User: Here is the target, an HTH crp-type domain-containing protein from Bacillales: MKKGMVDTSVELKELLSIRHIVKTYNKDSYLFQEGDPIKGIYFIRTGKVQIGKVTPEGRELTLRICGRNQFVGEFTLFAESAKYMLDAKVMEDVECIKISVDDLEEELTHNAKLAVSFMKWMGINHQKTQTKFRDLLLHGKKGALYSTLIRMTNSYGVPNEKGTMIDMTLTNQELANFCGMTREVVNRLLSDLKKQNILSTVDGKMLIHDLDYLKDEINCENCPIAFCKID
And here is the starting minibinder: EFEELEEILKKFNKELDKLLKEGEEMLKKGEENKDDDEKAEKEAKYLMKAYEKLLKMMDEIILEYLFEFLRKRR

Predicted complex (target, then binder):
């Protein structure tokens, strides 16, 4: 919980005092889609948003799932004809603050300290993308699934006596999109983990019984030192 | 292939760090001069544009490599 607050830097709280509007979005709608003109940046107050992209072959890839106290949007400030590169799909009904590009540019132009803080925040978001990319590539299909499950426990995990419950309902197709593989492969790998009692499904949510097994399968002793630094 | 991408990303990360340090130095000098002229605002805008452009280029490269890799993973 407190790590999420630290990820939203104190310096960036000033963005919330910029002129804005409050908007609501229903599940399965979009804050924006790839190709839309960039109109602003969003700050999520409640709900969850999936950030992703569709490949030319029609396969979906999910890069992140953002929730409360996180900014969502792409940054092409001070540029003409900028368009979103990714989709932002609503997973759980959203209430958010929307700050227009014009208002954001105006504030950043007259507040160099905030502009530098915004640069730092953009850099942090890029690091999240870069580390996700490395996780998907390093250890085959098992590594892609296991690293995704570990990230999910870090973001949305709730500990209990039997392990760590991922406090999020995902279909196997949605999980497959997150791992960059087919639903059939995800189903097979999940079945194998269930047979080993590494995880189970409780009320439509995954309960990770043995998180150390997942980490050990992709830990630094079996992977490049660069991967260990990502954790 | 992957090693080439990592070298490219290292170079881009170095450039990102340089731009961010320039922004921090700009803030330090602005506090000393206390001059709110258009010069400081133009420098901030320039740094933000350069930084943002570099980040977007890196994300595009990463996504292209990722999609190509996933297409080959059958």
């Amino acid at each position: 919980m407190k790590k999420g607050m630290v990820d939203t830097s104190v310096e960036l709280k000033e963005l919330l005092s910029i002129r804005h509007i409050v908007k609501t979005y229903n599940k399965d709608s979009y804050l924006f889609q790839e190709g839309d003109p960039i109109k602003g940046i969003y700050f999520i107050r409640t709900g969850k948003v999936q950030i992703g992209k569709v490949t030319p072959e029609g396969r979906e890839l999910t890069l992140r799932i953002c929730g409360r106290n996180q900014f969502v949007g792409e940054f092409t400030l001070f540029a003409e004809s900028a368009k979103y590169m990714l989709d932002a799909k609503v997973m759980e009904d959203v209430e958010c603050i929307k700050i227009s590009v014009d208002d954001l540019e105006e504030e950043l132009t007259h507040n160099a300290k905030l502009a530098v803080s915004f640069m730092k925040w953009m850099g942090i978001n890029h690091q999240k993308t870069q580390t996700k990319f490395r996780d998907l590539l390093l250890h085959g299909k098992k590594g892609a699934l296991y690293s995704t499950l570990i990230r999910m426990t870090n973001s949305y995990g709730v500990p209990n006596e039997k392990g760590t419950m991922i406090d999020m309902t995902l279909t196997n197709q949605e999980l497959a999109n997150f791992c960059g593989m087919t639903r059939e492969v995800v189903n097979r790998l999940l079945s194998d983990l269930k047979k080993q009692n590494i995880l189970s499904t409780v009320d439509g949510k995954m309960l990770i019984h043995d998180l150390d097994y997942l980490k050990d399968e992709i830990n630094c002793e079996n992977c490049p030192i660069a991967f260990c630094k990502i954790d | 292939e992957f090693e080439e991408l990592e070298e490219i990303l290292k170079k881009f990360n170095k450039e990102l760090d340089k731009l961010l340090k320039e922004g921090e130095e700009m803030l330090k000098k602005g506090e000393e001069n206390k001059d709110d002229d258009e010069k400081a605002e133009k420098e901030a805008k320039y740094l933000m544009k350069a930084y943002e452009k570099l980040l977007k280029m890196m994300d595009e490269i990463i996504l292209e490599y990722l999609f190509e890799f996933l297409r080959k993973r059958r």
Where do they meet?

Model: The binder's two helices lie along a largely helical stretch of the target, from Leu108 to Leu138. The second helix also reaches the target's Phe75–Phe78 loop and strand residues such as Leu61. All structures and outcomes here are computed, not measured.

User: How does the mutant L9Y/F67Y fare?

Model: It ranks far worse, and no reliable binding mode emerges. In the parent sequence, first-helix Leu9 grazes the target's Gln130, while second-helix Phe67 rests against target Lys53, Thr55 and Leu61. Either tyrosine might crowd its site or bury an unpaired hydroxyl.

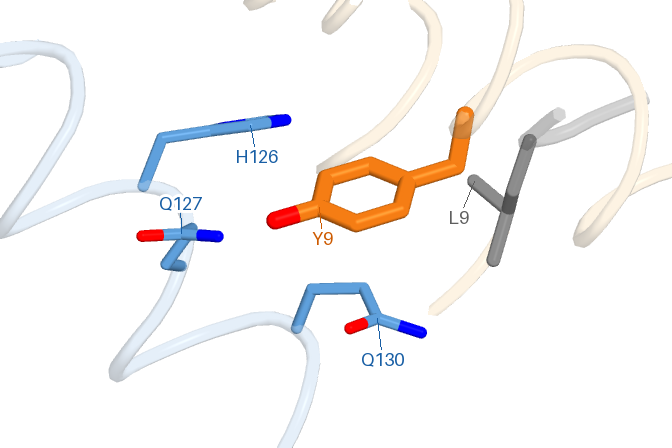
L9Y near target His126, Gln127 and Gln130, with the old side chain gray, the new one orange and target residues blue. Each close-up shows one of several predicted models, with close polar atoms joined by dashes; a bond that most other predictions lack is treated as absent in the text.

User: What about I62M?

Model: Predicted affinity rises, so this becomes the parent sequence. On the second helix, Ile62 meets the target's Gln130 and Phe133, whereas Met62 meets His126, Thr129 and Gln130. A flexible, unbranched chain probably follows this helical surface more closely.

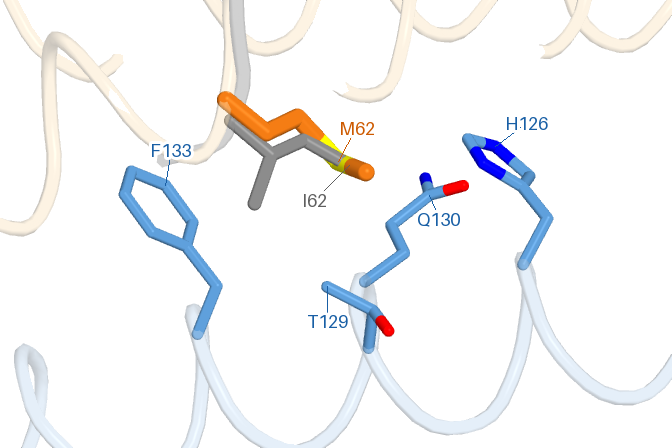
I62M with target His126, Thr129, Gln130 and Phe133.

User: And E6Y?

Model: Predicted affinity falls sharply, and the binder's placement becomes uncertain. Glu6, on the first helix, forms a salt bridge with the target's Arg134. Tyrosine removes the charge and adds bulk, and either could contribute.

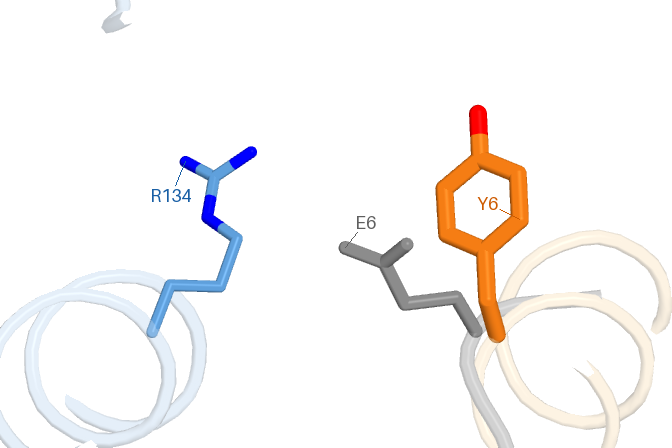
E6Y with target Arg134.

User: What does E60S/F67N do?

Model: It ranks much worse. Second-helix Glu60 leans on the target's Met85, and Phe67 covers target Lys53, Thr55 and Leu61. Neither smaller replacement keeps a lasting contact, and the binder shifts. Both mutants that replace Phe67 do badly, suggesting that its nonpolar ring matters, though neither isolates it.

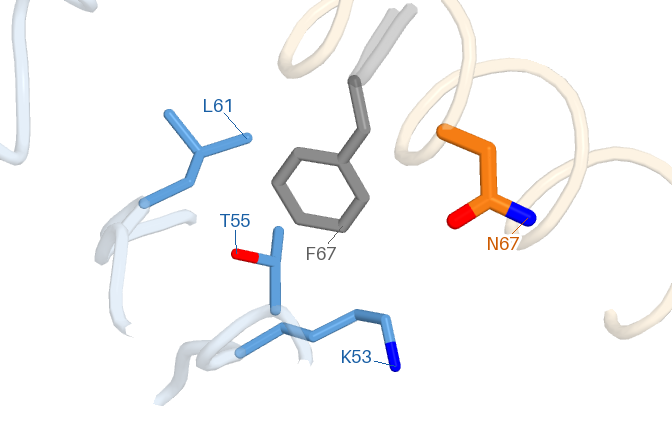
F67N with target Lys53, Thr55 and Leu61.

User: How about E24Y/Y51I?

Model: Predicted affinity decreases greatly, with no dependable model of the complex. First-helix Glu24 pairs with the target's Lys120. Second-helix Tyr51 lies against target Met119, Met122 and Gly123 and hydrogen-bonds to the Met119 backbone. The replacements can make neither the salt bridge nor that side-chain hydrogen bond, but their effects cannot be separated.

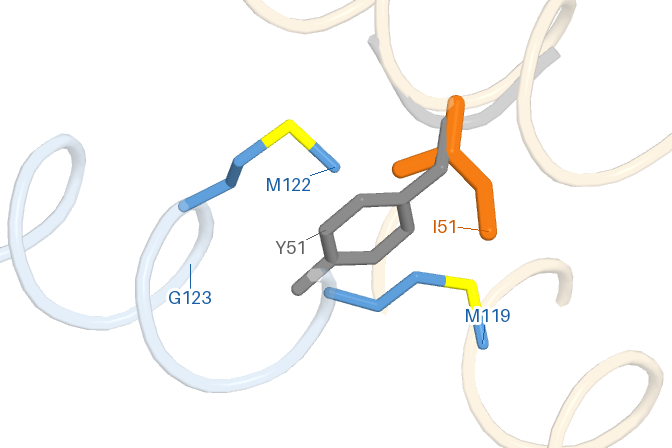
Y51I with target Met119, Met122 and Gly123.

User: What happens with A44T?

Model: It ranks better and is carried forward. Ala44, on the second helix, sits against the target's Ala112. Threonine lightly brushes Leu108, Thr109, Ala112 and Ala115, and binder Met48 gains target Phe118. Some other contacts drop away, but slightly more bulk may fill this corner better.

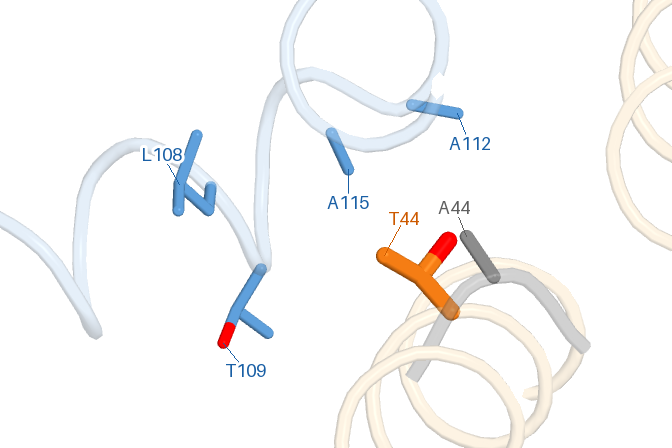
A44T with target Leu108, Thr109, Ala112 and Ala115.

User: Does M48I/R71N change anything?

Model: Predicted affinity stays about level, so the parent sequence stands. Second-helix Met48 nestles among the target's Phe78, Ala115, Phe118 and Met119. Isoleucine trades Phe118 for Leu77 and Leu108, suggesting that this hydrophobic patch accepts either shape. Binder residue 71 only skims target Glu57, before and after.

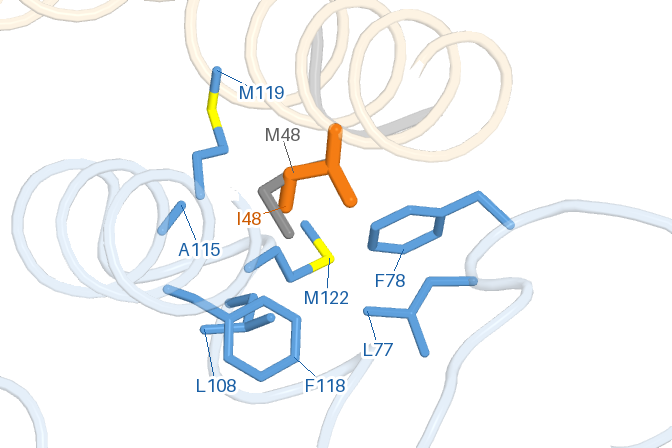
M48I with target Leu77, Phe78, Leu108, Ala115, Phe118 and Met119.

User: And T44R/R74Q?

Model: Predicted affinity decreases. Arg44 hydrogen-bonds to the backbone of the target's Leu108 and Thr109, but binder Met48 loses target Phe118. At the binder's tail, Gln74 gives up a faint contact with target Arg59. Arginine may be too large at 44 despite its new bonds, although the second mutation leaves that uncertain.

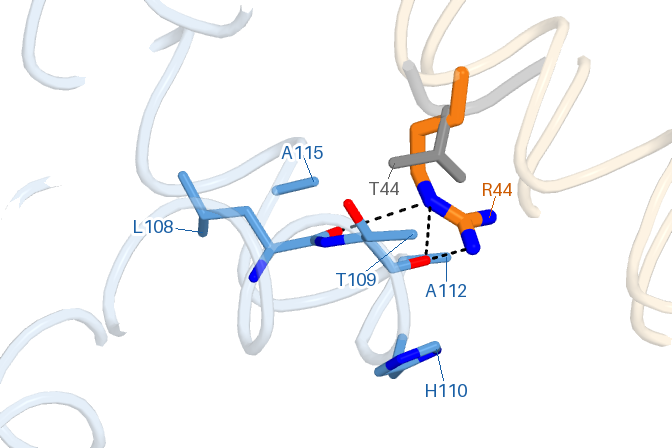
T44R with target Leu108, Thr109, His110, Ala112 and Ala115.

User: Where does E52S/D59E land?

Model: Predicted affinity increases, and both second-helix mutations join the parent sequence. Ser52 loses the target's Phe75 but keeps Thr76, Leu77, Met122 and the hydrogen bond to the Leu77 backbone. Asp59 hydrogen-bonds to target His126, whereas the longer Glu59 rests on Met85. Serine may spare the cost of burying a charge, but either mutation could account for the gain.

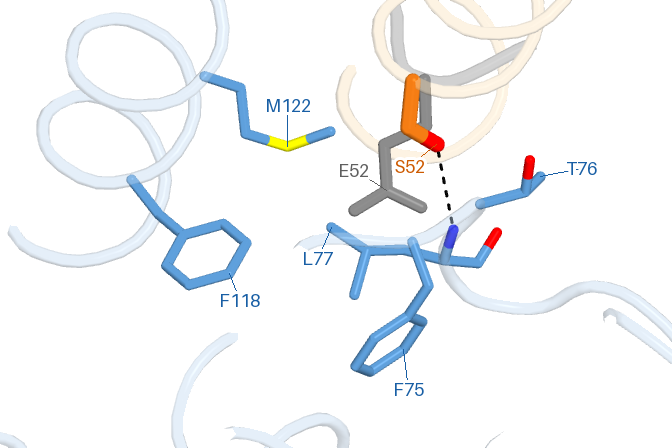
E52S with target Phe75, Thr76, Leu77 and Met122.

User: What about E41A/K53L?

Model: It ranks about the same and is not kept. On the second helix, Ala41 retains the target's Thr109 but lacks glutamate's hydrogen bond to His110. Leu53 loses lysine's glancing contact with target Thr76. Both lost interactions seem dispensable.

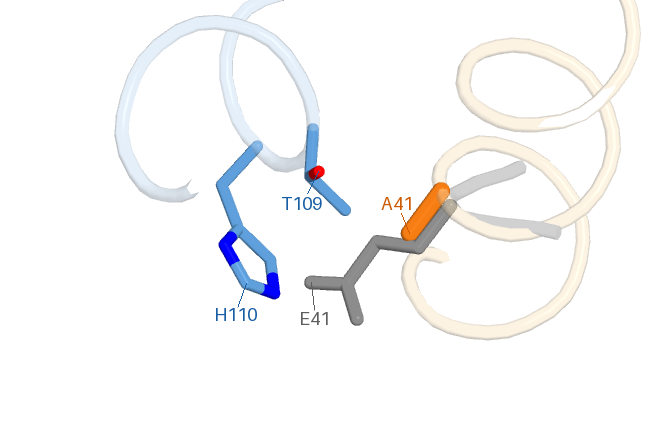
E41A with target Thr109 and His110.

User: How does F69Y/R74N compare?

Model: Predicted affinity is essentially unchanged, and the parent sequence stays. Either ring at binder position 69, late in the second helix, lies against the target's Leu137. Asn74 sits closer to target Arg59 than arginine does, and binder Arg73 gains a hydrogen bond to the target's Gly180 backbone, with no evident benefit.

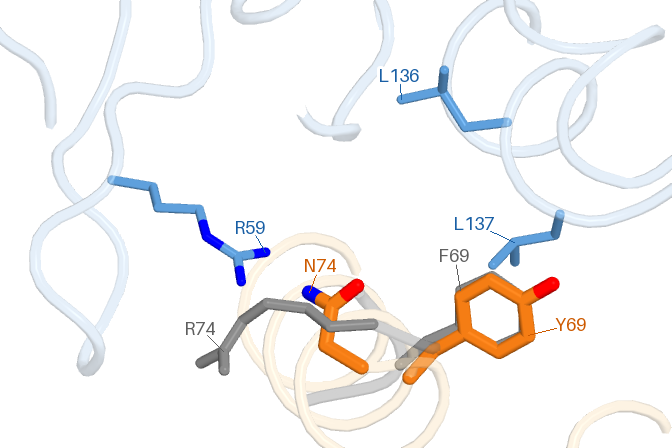
F69Y/R74N with target Arg59, Leu136 and Leu137.

User: And G30Q?

Model: The ranking hardly moves, so glycine stays. First-helix Gly30 has no regular partner, while glutamine just reaches the target's Ala112 and binder Leu27 loses target Val116. Glutamine generally favors helices more than glycine does, but no advantage shows here.

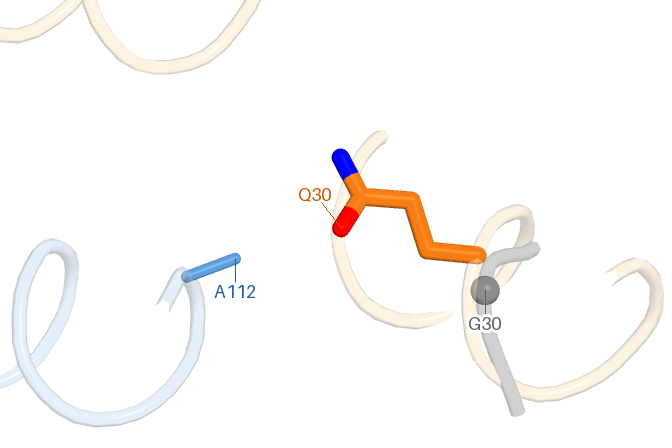
G30Q with target Ala112.

User: What does F2W do?

Model: Predicted affinity holds steady, and the mutation is left behind. At the start of the first helix, Phe2 contacts the target's Phe133, Leu137 and Leu138. Tryptophan exchanges Phe133 for Arg134, and binder Glu6 loses its salt bridge to that arginine. This hints that the missing bridge alone does not explain E6Y.

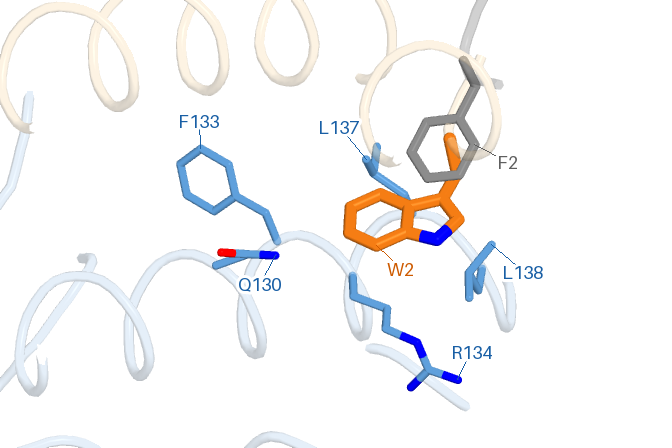
F2W with target Phe133, Arg134, Leu137 and Leu138.

User: How about Y65F/R74N?

Model: It ranks level with the parent sequence, which stays. Second-helix Phe65 meets the target's Phe133 and Leu137 just as tyrosine does, so the hydroxyl appears unnecessary. Asn74 only brushes target Arg59 and Thr182.

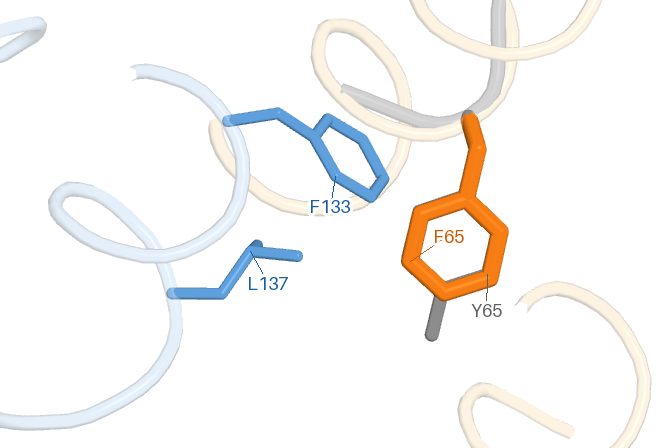
Y65F with target Phe133 and Leu137.

User: And L19I/L70V?

Model: Predicted affinity shows no clear change, so neither mutation is kept. First-helix residue 19 grazes the target's Met119 either way. On the second helix, the shorter Val70 keeps target Gly180 but loses Leu61. Binder Leu63 gains target Leu86, which may compensate.

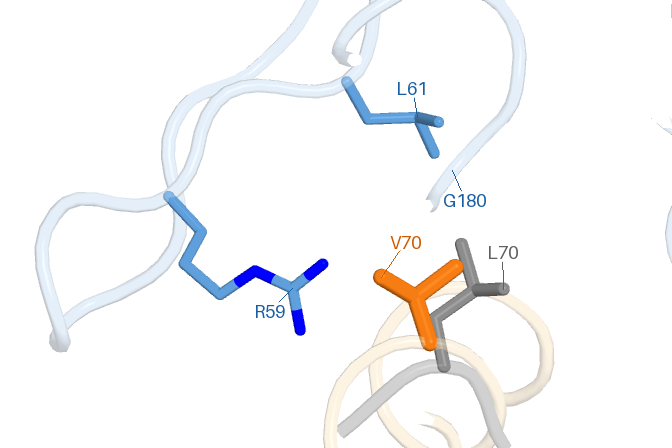
L70V with target Arg59, Leu61 and Gly180.

User: Which design is best overall?

Model: The one carrying A44T/E52S/D59E/I62M ranks far better than the start and has a confidently predicted interface.
Its sequence is: EFEELEEILKKFNKELDKLLKEGEEMLKKGEENKDDDEKAEKETKYLMKAYSKLLKMMEEIMLEYLFEFLRKRR

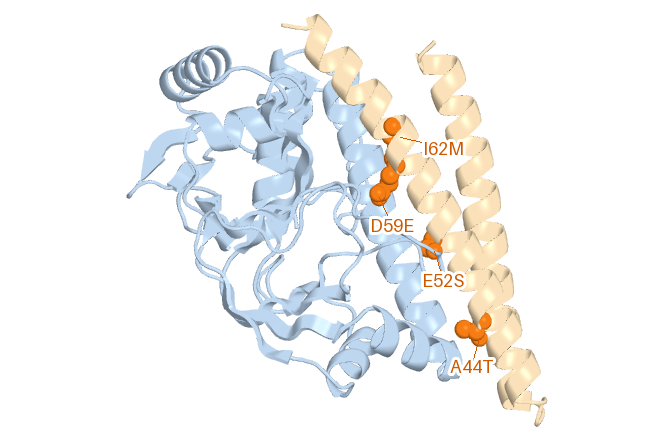
The final complex, with the target pale blue, the binder pale orange and side chains that differ from the start as orange spheres.

User: What does this target want from a binder?

Model: The predictions favor a long hydrophobic face. Binder Met48 fills the patch around target Phe78 and Met119, while binder Phe2, Tyr65, Leu66 and Phe69 cover the region around target Phe133 and Leu137. Positions 2, 65 and 69 tolerate other aromatic rings, and 48 tolerates isoleucine.

The gains come from flexible methionine at binder position 62, compact threonine at 44, and serine at 52 together with glutamate at 59. Changes at 30, 41, 53 and 71 appear to matter little.

The predictions argue against tyrosine in place of binder Glu6, which faces target Arg134. With less certainty, since these mutations come in pairs, they favor keeping binder Leu9, Glu24, Tyr51, Glu60 and Phe67, and avoiding a long, charged side chain at 44.